# Mutating a nanobody against a DUF192 domain-containing protein

The target is a DUF192 domain-containing protein from a Myxococcales bacterium.

Target sequence: MKFPLSIPVTVGRWVLLLTLSLSACNGPGSPSKASPEPQGWITIAGQRVALEIARTPEEQSLGLGERDALAWNWGMLFLYDKPGFPRFWMKGMRFDIDIIWIRGDRIVDINQRVPHIPGQNGPVLAPRSLTDRVLEVPAGYAQSHGWRENQRVEIEILPNGS

Starting nanobody: QVQLVESGGGLVQPGGSLRLSCAASGFTISGSVMGWFRQDPGKEREFVAALLVINGIAAYADSVKGRFTISRDNAKNTLYLQMNNPKPEDTAVYYCARDTDGLFITFVDDFAYWGQGTQVTVSS

Backbone model:
């Protein structure tokens, strides 16, 4: 029968992992760490973009959320098994993007310079045509390369993206 | 309890116009993805248009883009398909449909609630 001592609980010890905050060297204006190996490539109008692949529902729900940045020649490709009407939002996003909506081997729609709003989900985004793949790239990327509706896309999925 | 009733079908001349209506009951369309499909006898149903009702974003099949317009009247709980410049190949039974309430994506074969259809015939 022991009363717990009136020992002050030192709650903050485990929160002192502040020492790892230096790992934010990948922030804006810092040299980025080496990107992971590409899981695929997409080529549009001669411009080649390295891909991360979002295939599972969990990967697709997260998307590029909670990341500080996306490198200029990198994108995330969302793969669906069949055509549909996908709905995207900017939940958890920390930077602006372009959204490229794809059916088969062509661009069917583009949302350019979709803004993130800190702490907010933003509006729901959806394509104006049936879609089976979605590409997210840095904001302004599509305009800088003259990408337009009906342009052909070539997609290569590497073994680590299957 | 969910019910969709199409109306407004009939005979139309090429280059004319026709408006289909879909009266919904048993649910509020404003929370749904609603669609129009069409079917010839012996063929699979073909996607025509879909509407994310809450914000009005619409998607169209290539074959009808620029000619057909999907819209709604939330107060009447009614979906519309305005068919401008119909062609003989637009002849079909037209169905109104509601999705299964998917969160991220509505696949074209995920529509679960269907009306009985309304015939549209475009004379040659």
């Amino acid at each position: 029968m022991k009363f717990p001592l009136s020992i002050p609980v030192t709650v903050g010890r485990w929160v002192l992992l502040l020492t790892l905050s230096l790992s934010a060297c990948n922030g804006p204006g810092s040299p980025s760490k080496a990107s992971p190996e590409p899981q695929g490539w997409i080529t549009i109008a001669g411009q080649r973009v390295a891909l991360e692949i979002a295939r599972t529902p969990e990967e697709q729900s997260l998307g590029l959320g909670e990341r500080d940045a996306l490198a200029w020649n990198w994108g995330m490709l969302f793969l669906y098994d069949k055509p549909g009407f996908p709905r995207f939002w900017m939940k958890g996003m920390r930077f602006d993007i372009d959204i490229i909506w794809i059916r088969g081997d062509r661009i069917v729609d583009i949302n350019q310079r979709v803004p993130h709003i800190p702490g907010q989900n933003g509006p729901v985004l959806a394509p104006r045509s049936l879609t089976d793949r979605v590409l997210e790239v840095p904001a302004g990327y599509a305009q800088s390369h003259g990408w337009r509706e009906n342009q052909r896309v070539e997609i290569e999925i590497l073994p680590n993206g299957s | 309890q969910v019910q969709l009733v199409e109306s407004g079908g009939g005979l139309v001349q090429p280059g004319g116009s026709l408006r289909l209506s879909c009266a919904a009951s048993g649910f509020t369309i404003s929370g749904s993805v609603m669609g129009w499909f069409r079917q010839d006898p012996g063929k699979e149903r073909e996607f025509v248009a879909a509407l994310l009702v809450i914000n009005g974003i619409a998607a169209y099949a290539d074959s009808v883009k620029g000619r057909f317009t999907i819209s709604r009247d939330n107060a009447k709980n009614t979906l519309y398909l305005q068919m401008n410049n119909p062609k003989p190949e637009d002849t079909a039974v037209y169905y109104c449909a509601r999705d299964t309430d998917g969160l991220f994506i509505t696949f074209v074969d995920d529509f679960a609630y269907w009306g009985q259809g309304t015939q549209v015939t475009v004379s040659s």

All structures and outcomes here are computed predictions, and none has been tested by experiment.

## Mutating to Thr33, Tyr104, Thr105 and Leu107

Does the binder grip more tightly with threonine in place of both Val33 and Ile105, tyrosine in place of Phe104 and leucine in place of Phe107? No, predicted binding is far weaker, so the starting nanobody remains the incumbent, the best design so far.

Originally, Val33 rests against target Phe85 and Arg87, while Ile105 and Phe107 share target Tyr80. The mutant has no reliable placement. Reduced nonpolar contact may contribute, but no single mutation can be blamed.

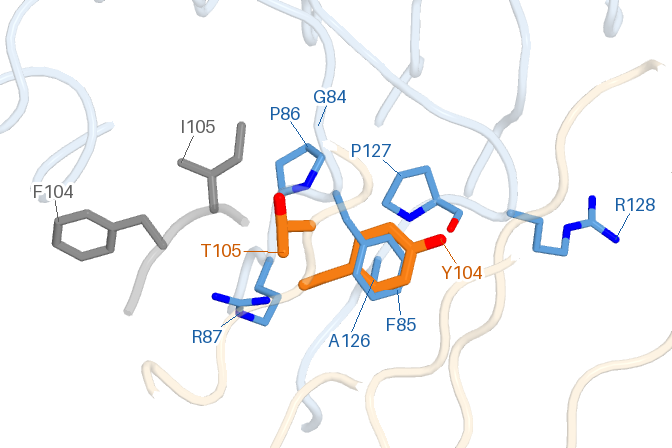
Tyr104 and Thr105 overlaid on the earlier pose near target Phe85 and Arg87, with old side chains gray, new ones orange and target residues blue. Here and below, any dashes link polar atoms that lie close in one sampled model; the text follows the consensus of the predictions, so the two can differ.

## Mutating to Tyr107 and Leu108

What do tyrosine in place of Phe107 and leucine in place of Val108 do to the complex? They strengthen it in the prediction, and this design becomes the incumbent.

Tyr107 still meets target Lys82 but leaves Tyr80. Leu108 keeps valine's contact with target Leu130 and loses its backbone hydrogen bond to Pro83. Elsewhere, binder Asp62 gains a salt bridge to target Arg103. That bridge or leucine's longer reach may help, though the mutations' effects cannot be separated.

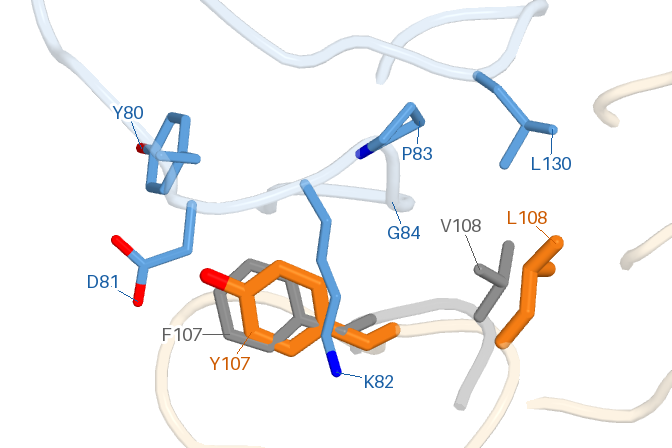
Tyr107 and Leu108 with target Tyr80, Lys82, Pro83 and Leu130.

## Mutating to Tyr57, Leu104, Leu105 and Phe107

How does binding respond to tyrosine in place of Ile57, leucine in place of both Phe104 and Ile105, and phenylalanine in place of Tyr107? It is predicted to suffer badly.

In the incumbent, Ile57 lies against target Leu125 and Ala126, and Ile105 against target Tyr80 and Gly84 through Pro86. The replacements remain largely hydrophobic, so shape may be the problem, but there is no dependable bound structure to check.

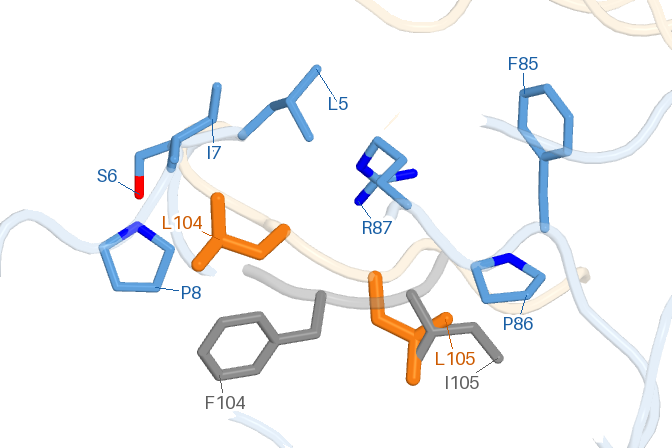
Leu104 and Leu105 superimposed on the earlier pose, with target Phe85, Pro86 and Arg87.

## Mutating to Asp52, Asp58, Ile101 and Trp107

Is the binder better or worse with aspartate in place of both Leu52 and Ala58, isoleucine in place of Asp101 and tryptophan in place of Tyr107? It is predicted to be far worse.

Leu52 normally touches target Arg87 and Val124. Aspartate might pair with arginine, but it sacrifices nonpolar surface and is costly to bury. That is only a possible explanation, since the mutant's position is uncertain.

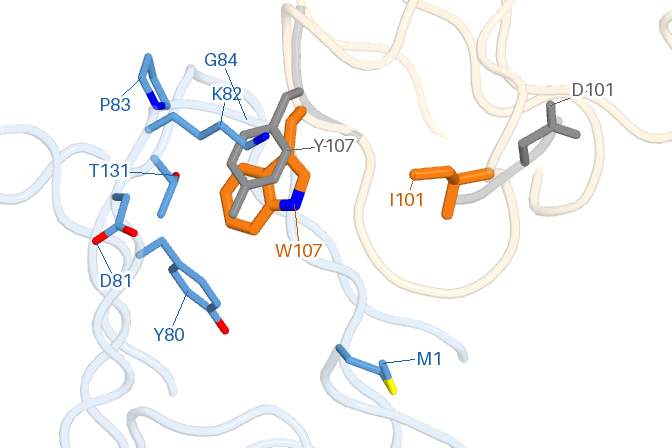
Trp107 and Ile101 with target Met1, Tyr80 and Lys82.

## Mutating to Glu58, Leu101, Ile104 and Ile106

Does the binder stick better with glutamate in place of Ala58, leucine in place of Asp101, and isoleucine in place of both Phe104 and Thr106? No, modelled binding is much worse, and no convincing complex emerges.

The incumbent's Phe104 and Thr106 pair backbone to backbone with target Arg87 and Phe85, respectively. Isoleucine could keep those bonds, though it lacks the hydroxyl that Thr106 offers Arg87. The contacts leave the cause unresolved.

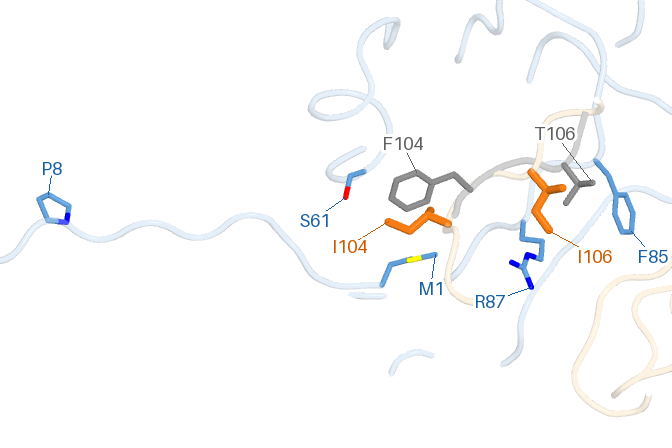
Ile104 and Ile106 with target Ser61, Phe85 and Arg87.

## Mutating to Leu99, Ile102, Tyr104 and Phe107

Is binding stronger with leucine in place of Asp99, isoleucine in place of Gly102, tyrosine in place of Phe104 and phenylalanine in place of Tyr107? No, it is expected to be far weaker.

The backbone of Gly102 hydrogen-bonds to target Arg87 in the incumbent. Glycine permits turns that isoleucine resists, so this loop, CDR3, may be distorted, although the mutant cannot be placed well enough to tell.

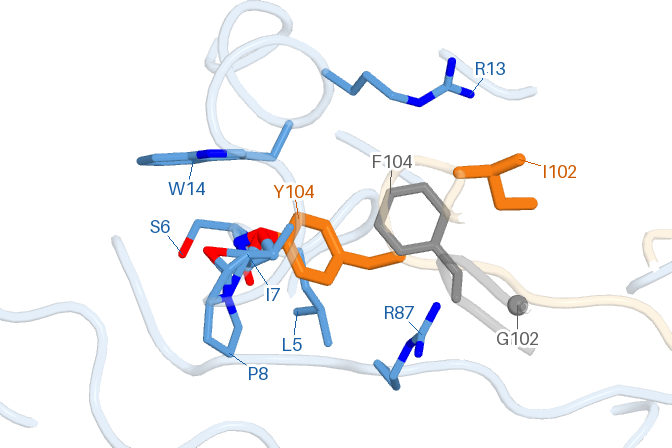
Tyr104 and Ile102 with target Pro8, Trp14 and Arg87.

## Mutating to Val100, Tyr103, Leu104 and Tyr105

What happens to the complex with valine in place of Thr100, tyrosine in place of both Leu103 and Ile105, and leucine in place of Phe104? Its predicted strength falls sharply.

Tyr105 adds hydrogen bonds to the target backbone at Lys82, Gly84 and Thr131, Leu104 reaches target Trp89, and binder Tyr103 and Asp99 engage target Arg87. However, the binder shifts, losing its Lys65 salt bridge to target Glu149 and its Gly102 bond to Arg87. The new contacts may not repay that displacement.

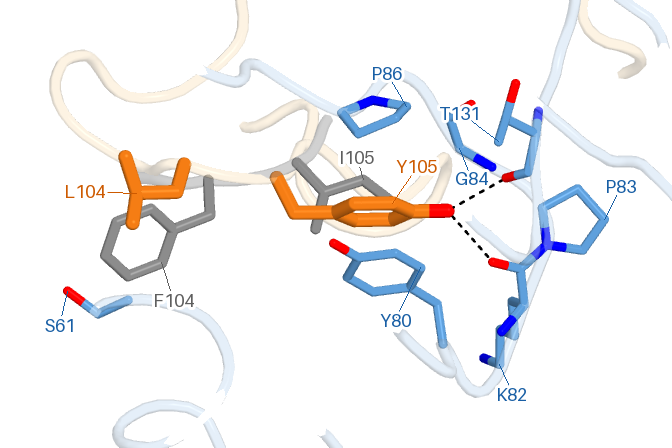
Tyr105 and Leu104 with target Ser61, Tyr80, Lys82 and Thr131.

## Mutating to Asp55, Pro58, Val100 and Phe107

How is binding affected by aspartate in place of Asn55, proline in place of Ala58, valine in place of Thr100 and phenylalanine in place of Tyr107? It is severely impaired in the prediction, with no trustworthy binding arrangement.

Asn55 hydrogen-bonds to the backbone of target Val124, and aspartate cannot donate a hydrogen bond as asparagine can. Proline may also strain the binder's CDR2 loop where Ala58 grazes target Pro127 and Arg128.

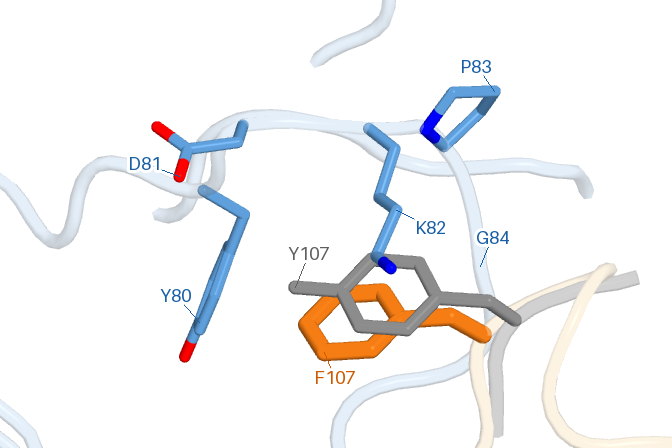
Phenylalanine in place of Tyr107, with target Tyr80 through Gly84.

## Mutating to Tyr52, Leu59, Glu100 and Gly107

Do tyrosine in place of Leu52, leucine in place of Ala59, glutamate in place of Thr100 and glycine in place of Tyr107 make a better or a worse binder? The prediction is a much worse one, whose position is unresolved.

Small Ala59 sits against target Phe85, Arg128 and Ser129, where leucine may not fit. Tyr52 could add crowding, while glycine removes the ring that leans on target Lys82.

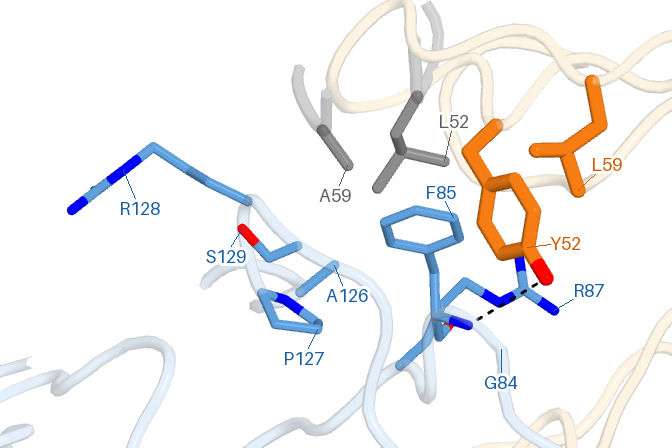
Tyr52 and Leu59 with target Phe85, Arg87, Arg128 and Ser129.

## Mutating to Ser54, Arg100, Glu104 and Val105

Does the binder hold on better with serine in place of Ile54, arginine in place of Thr100, glutamate in place of Phe104 and valine in place of Ile105? Yes, predicted binding improves, and all four mutations join the incumbent.

Glu104 gives up contact with target Ser61 but retains the backbone bond to Arg87, suggesting that the ring is dispensable. Val105 keeps target Tyr80 and Pro86 while releasing Gly84 and Phe85. Binder positions 54 and 100 make no lasting contact before or after, and Gly102 loses its bond to target Arg87. These contacts do not explain the gain.

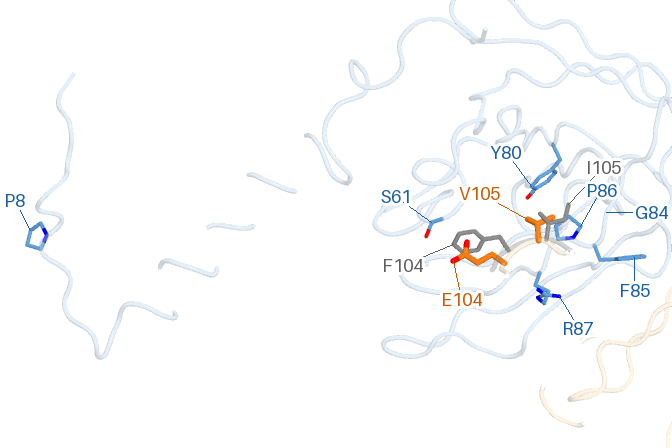
Val105 and Glu104 with target Ser61, Tyr80, Pro86 and Arg87.

## Mutating to Phe52 and Pro58

Do phenylalanine in place of Leu52 and proline in place of Ala58 strengthen binding? No, computed binding is far weaker.

Phe52 stays against target Arg87 but trades Val124 for Ala126, and Pro58 only brushes target Arg128. The salt bridge from binder Asp62 to target Arg103 disappears. Either the larger ring or the constrained backbone could unsettle CDR2.

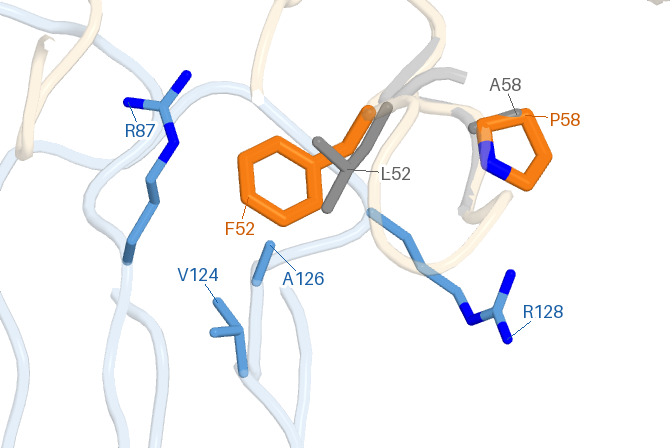
Phe52 and Pro58 near target Arg87, Val124, Ala126 and Arg128, with the old binder overlaid on the new pose.

## Mutating to Arg59, Ile99, Met103 and Leu107

What do arginine in place of Ala59, isoleucine in place of Asp99, methionine in place of Leu103 and leucine in place of Tyr107 do to the complex? They are predicted to weaken it greatly, leaving no credible placement.

Arg59 would bring bulk and positive charge beside target Arg128, which fits the idea that this position needs something small. Ile99 also removes the incumbent's salt bridge to target Arg87, and Leu107 removes a ring lying against target Tyr80 and Lys82.

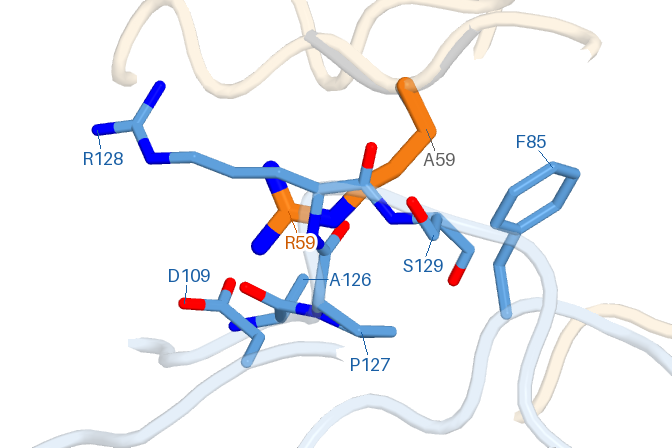
Arginine in place of Ala59, overlaid on the earlier pose near target Phe85, Arg128 and Ser129.

## Mutating to Thr100, Ser104, Val106 and Phe107

How does binding change with threonine in place of Arg100, serine in place of Glu104, valine in place of Thr106 and phenylalanine in place of Tyr107? Predicted binding is impaired, so the incumbent stays.

Ser104 and Val106 preserve the backbone pairing, Phe107 keeps tyrosine's contacts, and Thr100 newly touches target Pro8. The binder shifts, and the side-chain bond from Thr106 to target Arg87 is lost, but neither is established as the cause.

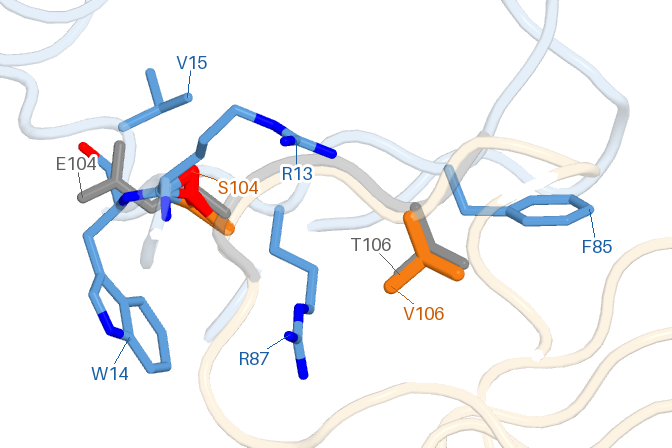
Ser104 and Val106 near target Trp14, Phe85 and Arg87, with the old binder superimposed on the new pose.

## Mutating to Phe52, Tyr57, Val103 and Phe105

Is this a better or a worse binder with phenylalanine in place of both Leu52 and Val105, tyrosine in place of Ile57 and valine in place of Leu103? Far worse, according to the prediction.

Each new ring touches more of the target, with Tyr57 reaching target Leu130 and Phe105 reaching target Thr131. Yet the binder moves: its Phe47 leaves target Phe85 and Leu130, and Val103 lacks leucine's backbone bond to target Arg87. The added bulk may force a poorer fit.

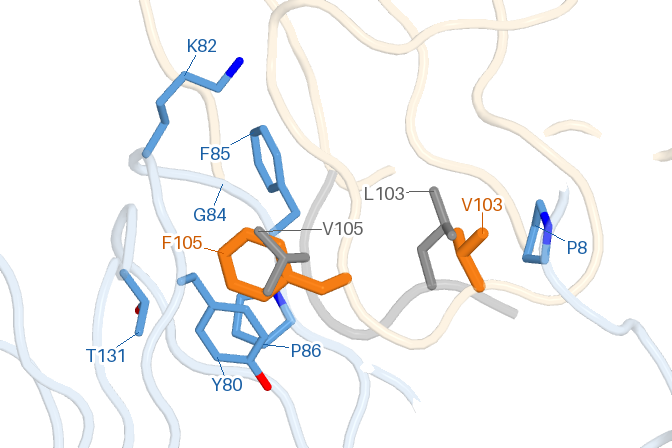
Phe105 and Val103 near target Tyr80, Pro86 and Thr131, with the old binder laid over the new pose.

## Mutating to Ser53, Thr99, Val106 and Pro112

Does the binder stick better with serine in place of Val53, threonine in place of Asp99, valine in place of Thr106 and proline in place of Ala112? Yes, modelled binding improves, making this the incumbent.

Ser53 gains contact with target Val124. Neighbouring Leu52 now rests on target Phe85 and Ala126 and bonds to Arg87 through its backbone. Val106 keeps its backbone pairing with target Phe85, while Pro112 makes no steady contact. Target Arg87 loses its side-chain links to binder Asp99 and Thr106, so these appear dispensable here. Better seating of CDR2 may explain the gain, though no mutation is isolated.

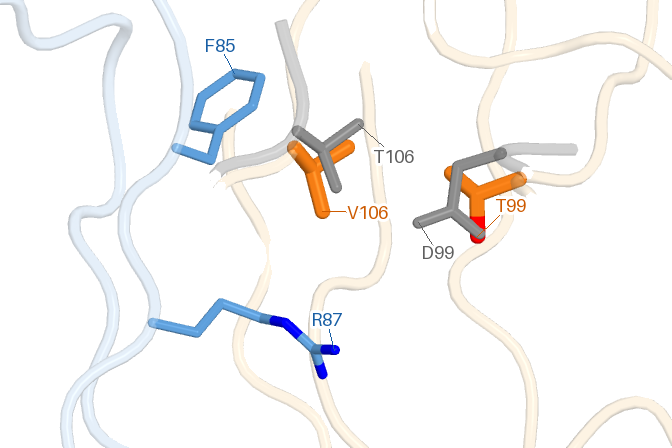
Val106 and Thr99 with target Phe85 and Arg87.

## What this target wants from a binder

This last incumbent is the best design overall, predicted to bind far better than the start. It carries Ser53, Ser54, Thr99, Arg100, Glu104, Val105, Val106, Tyr107, Leu108 and Pro112.

Final sequence: QVQLVESGGGLVQPGGSLRLSCAASGFTISGSVMGWFRQDPGKEREFVAALLSSNGIAAYADSVKGRFTISRDNAKNTLYLQMNNPKPEDTAVYYCARTRDGLEVVYLDDFPYWGQGTQVTVSS

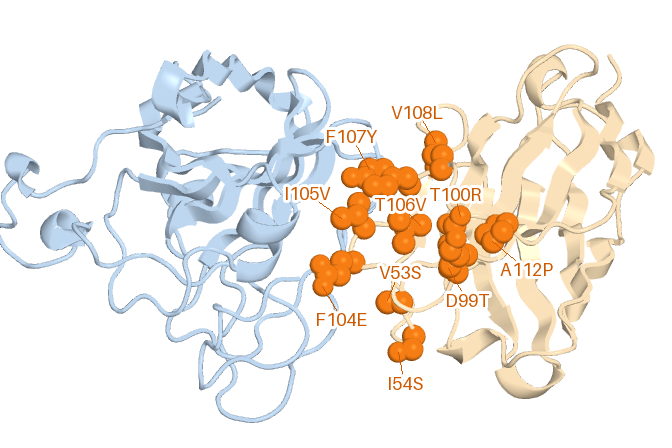
The final complex, with the target pale blue, the binder pale orange and mutated side chains as orange spheres.

The predictions favor a CDR3 whose backbone at positions 104 and 106 pairs with target Arg87 and Phe85; glutamate and valine serve there. Around that pairing, they favor a compact, branched hydrophobic residue at 105 against target Tyr80 and Pro86, tyrosine at 107 and aspartate at 109 against target Lys82, and leucine at 108 against target Leu130.

In CDR2, they favor aliphatic Leu52 and Ile57 near target Ala126, a small Ser53 beside target Val124, and a small Ala59 against target Phe85. The binder framework contributes too, with Phe47, Tyr60 and Lys65 meeting target Phe85, Arg128 and Ser129, respectively.

The predictions disfavor designs with aromatic rings at binder positions 52, 57 or 105, proline or acidic residues at 58, bulk at 59, or no ring at 107. Because the mutations come in groups, each of these lessons is an inference. Overall, preserving the binder's seating appears to matter more than adding contacts.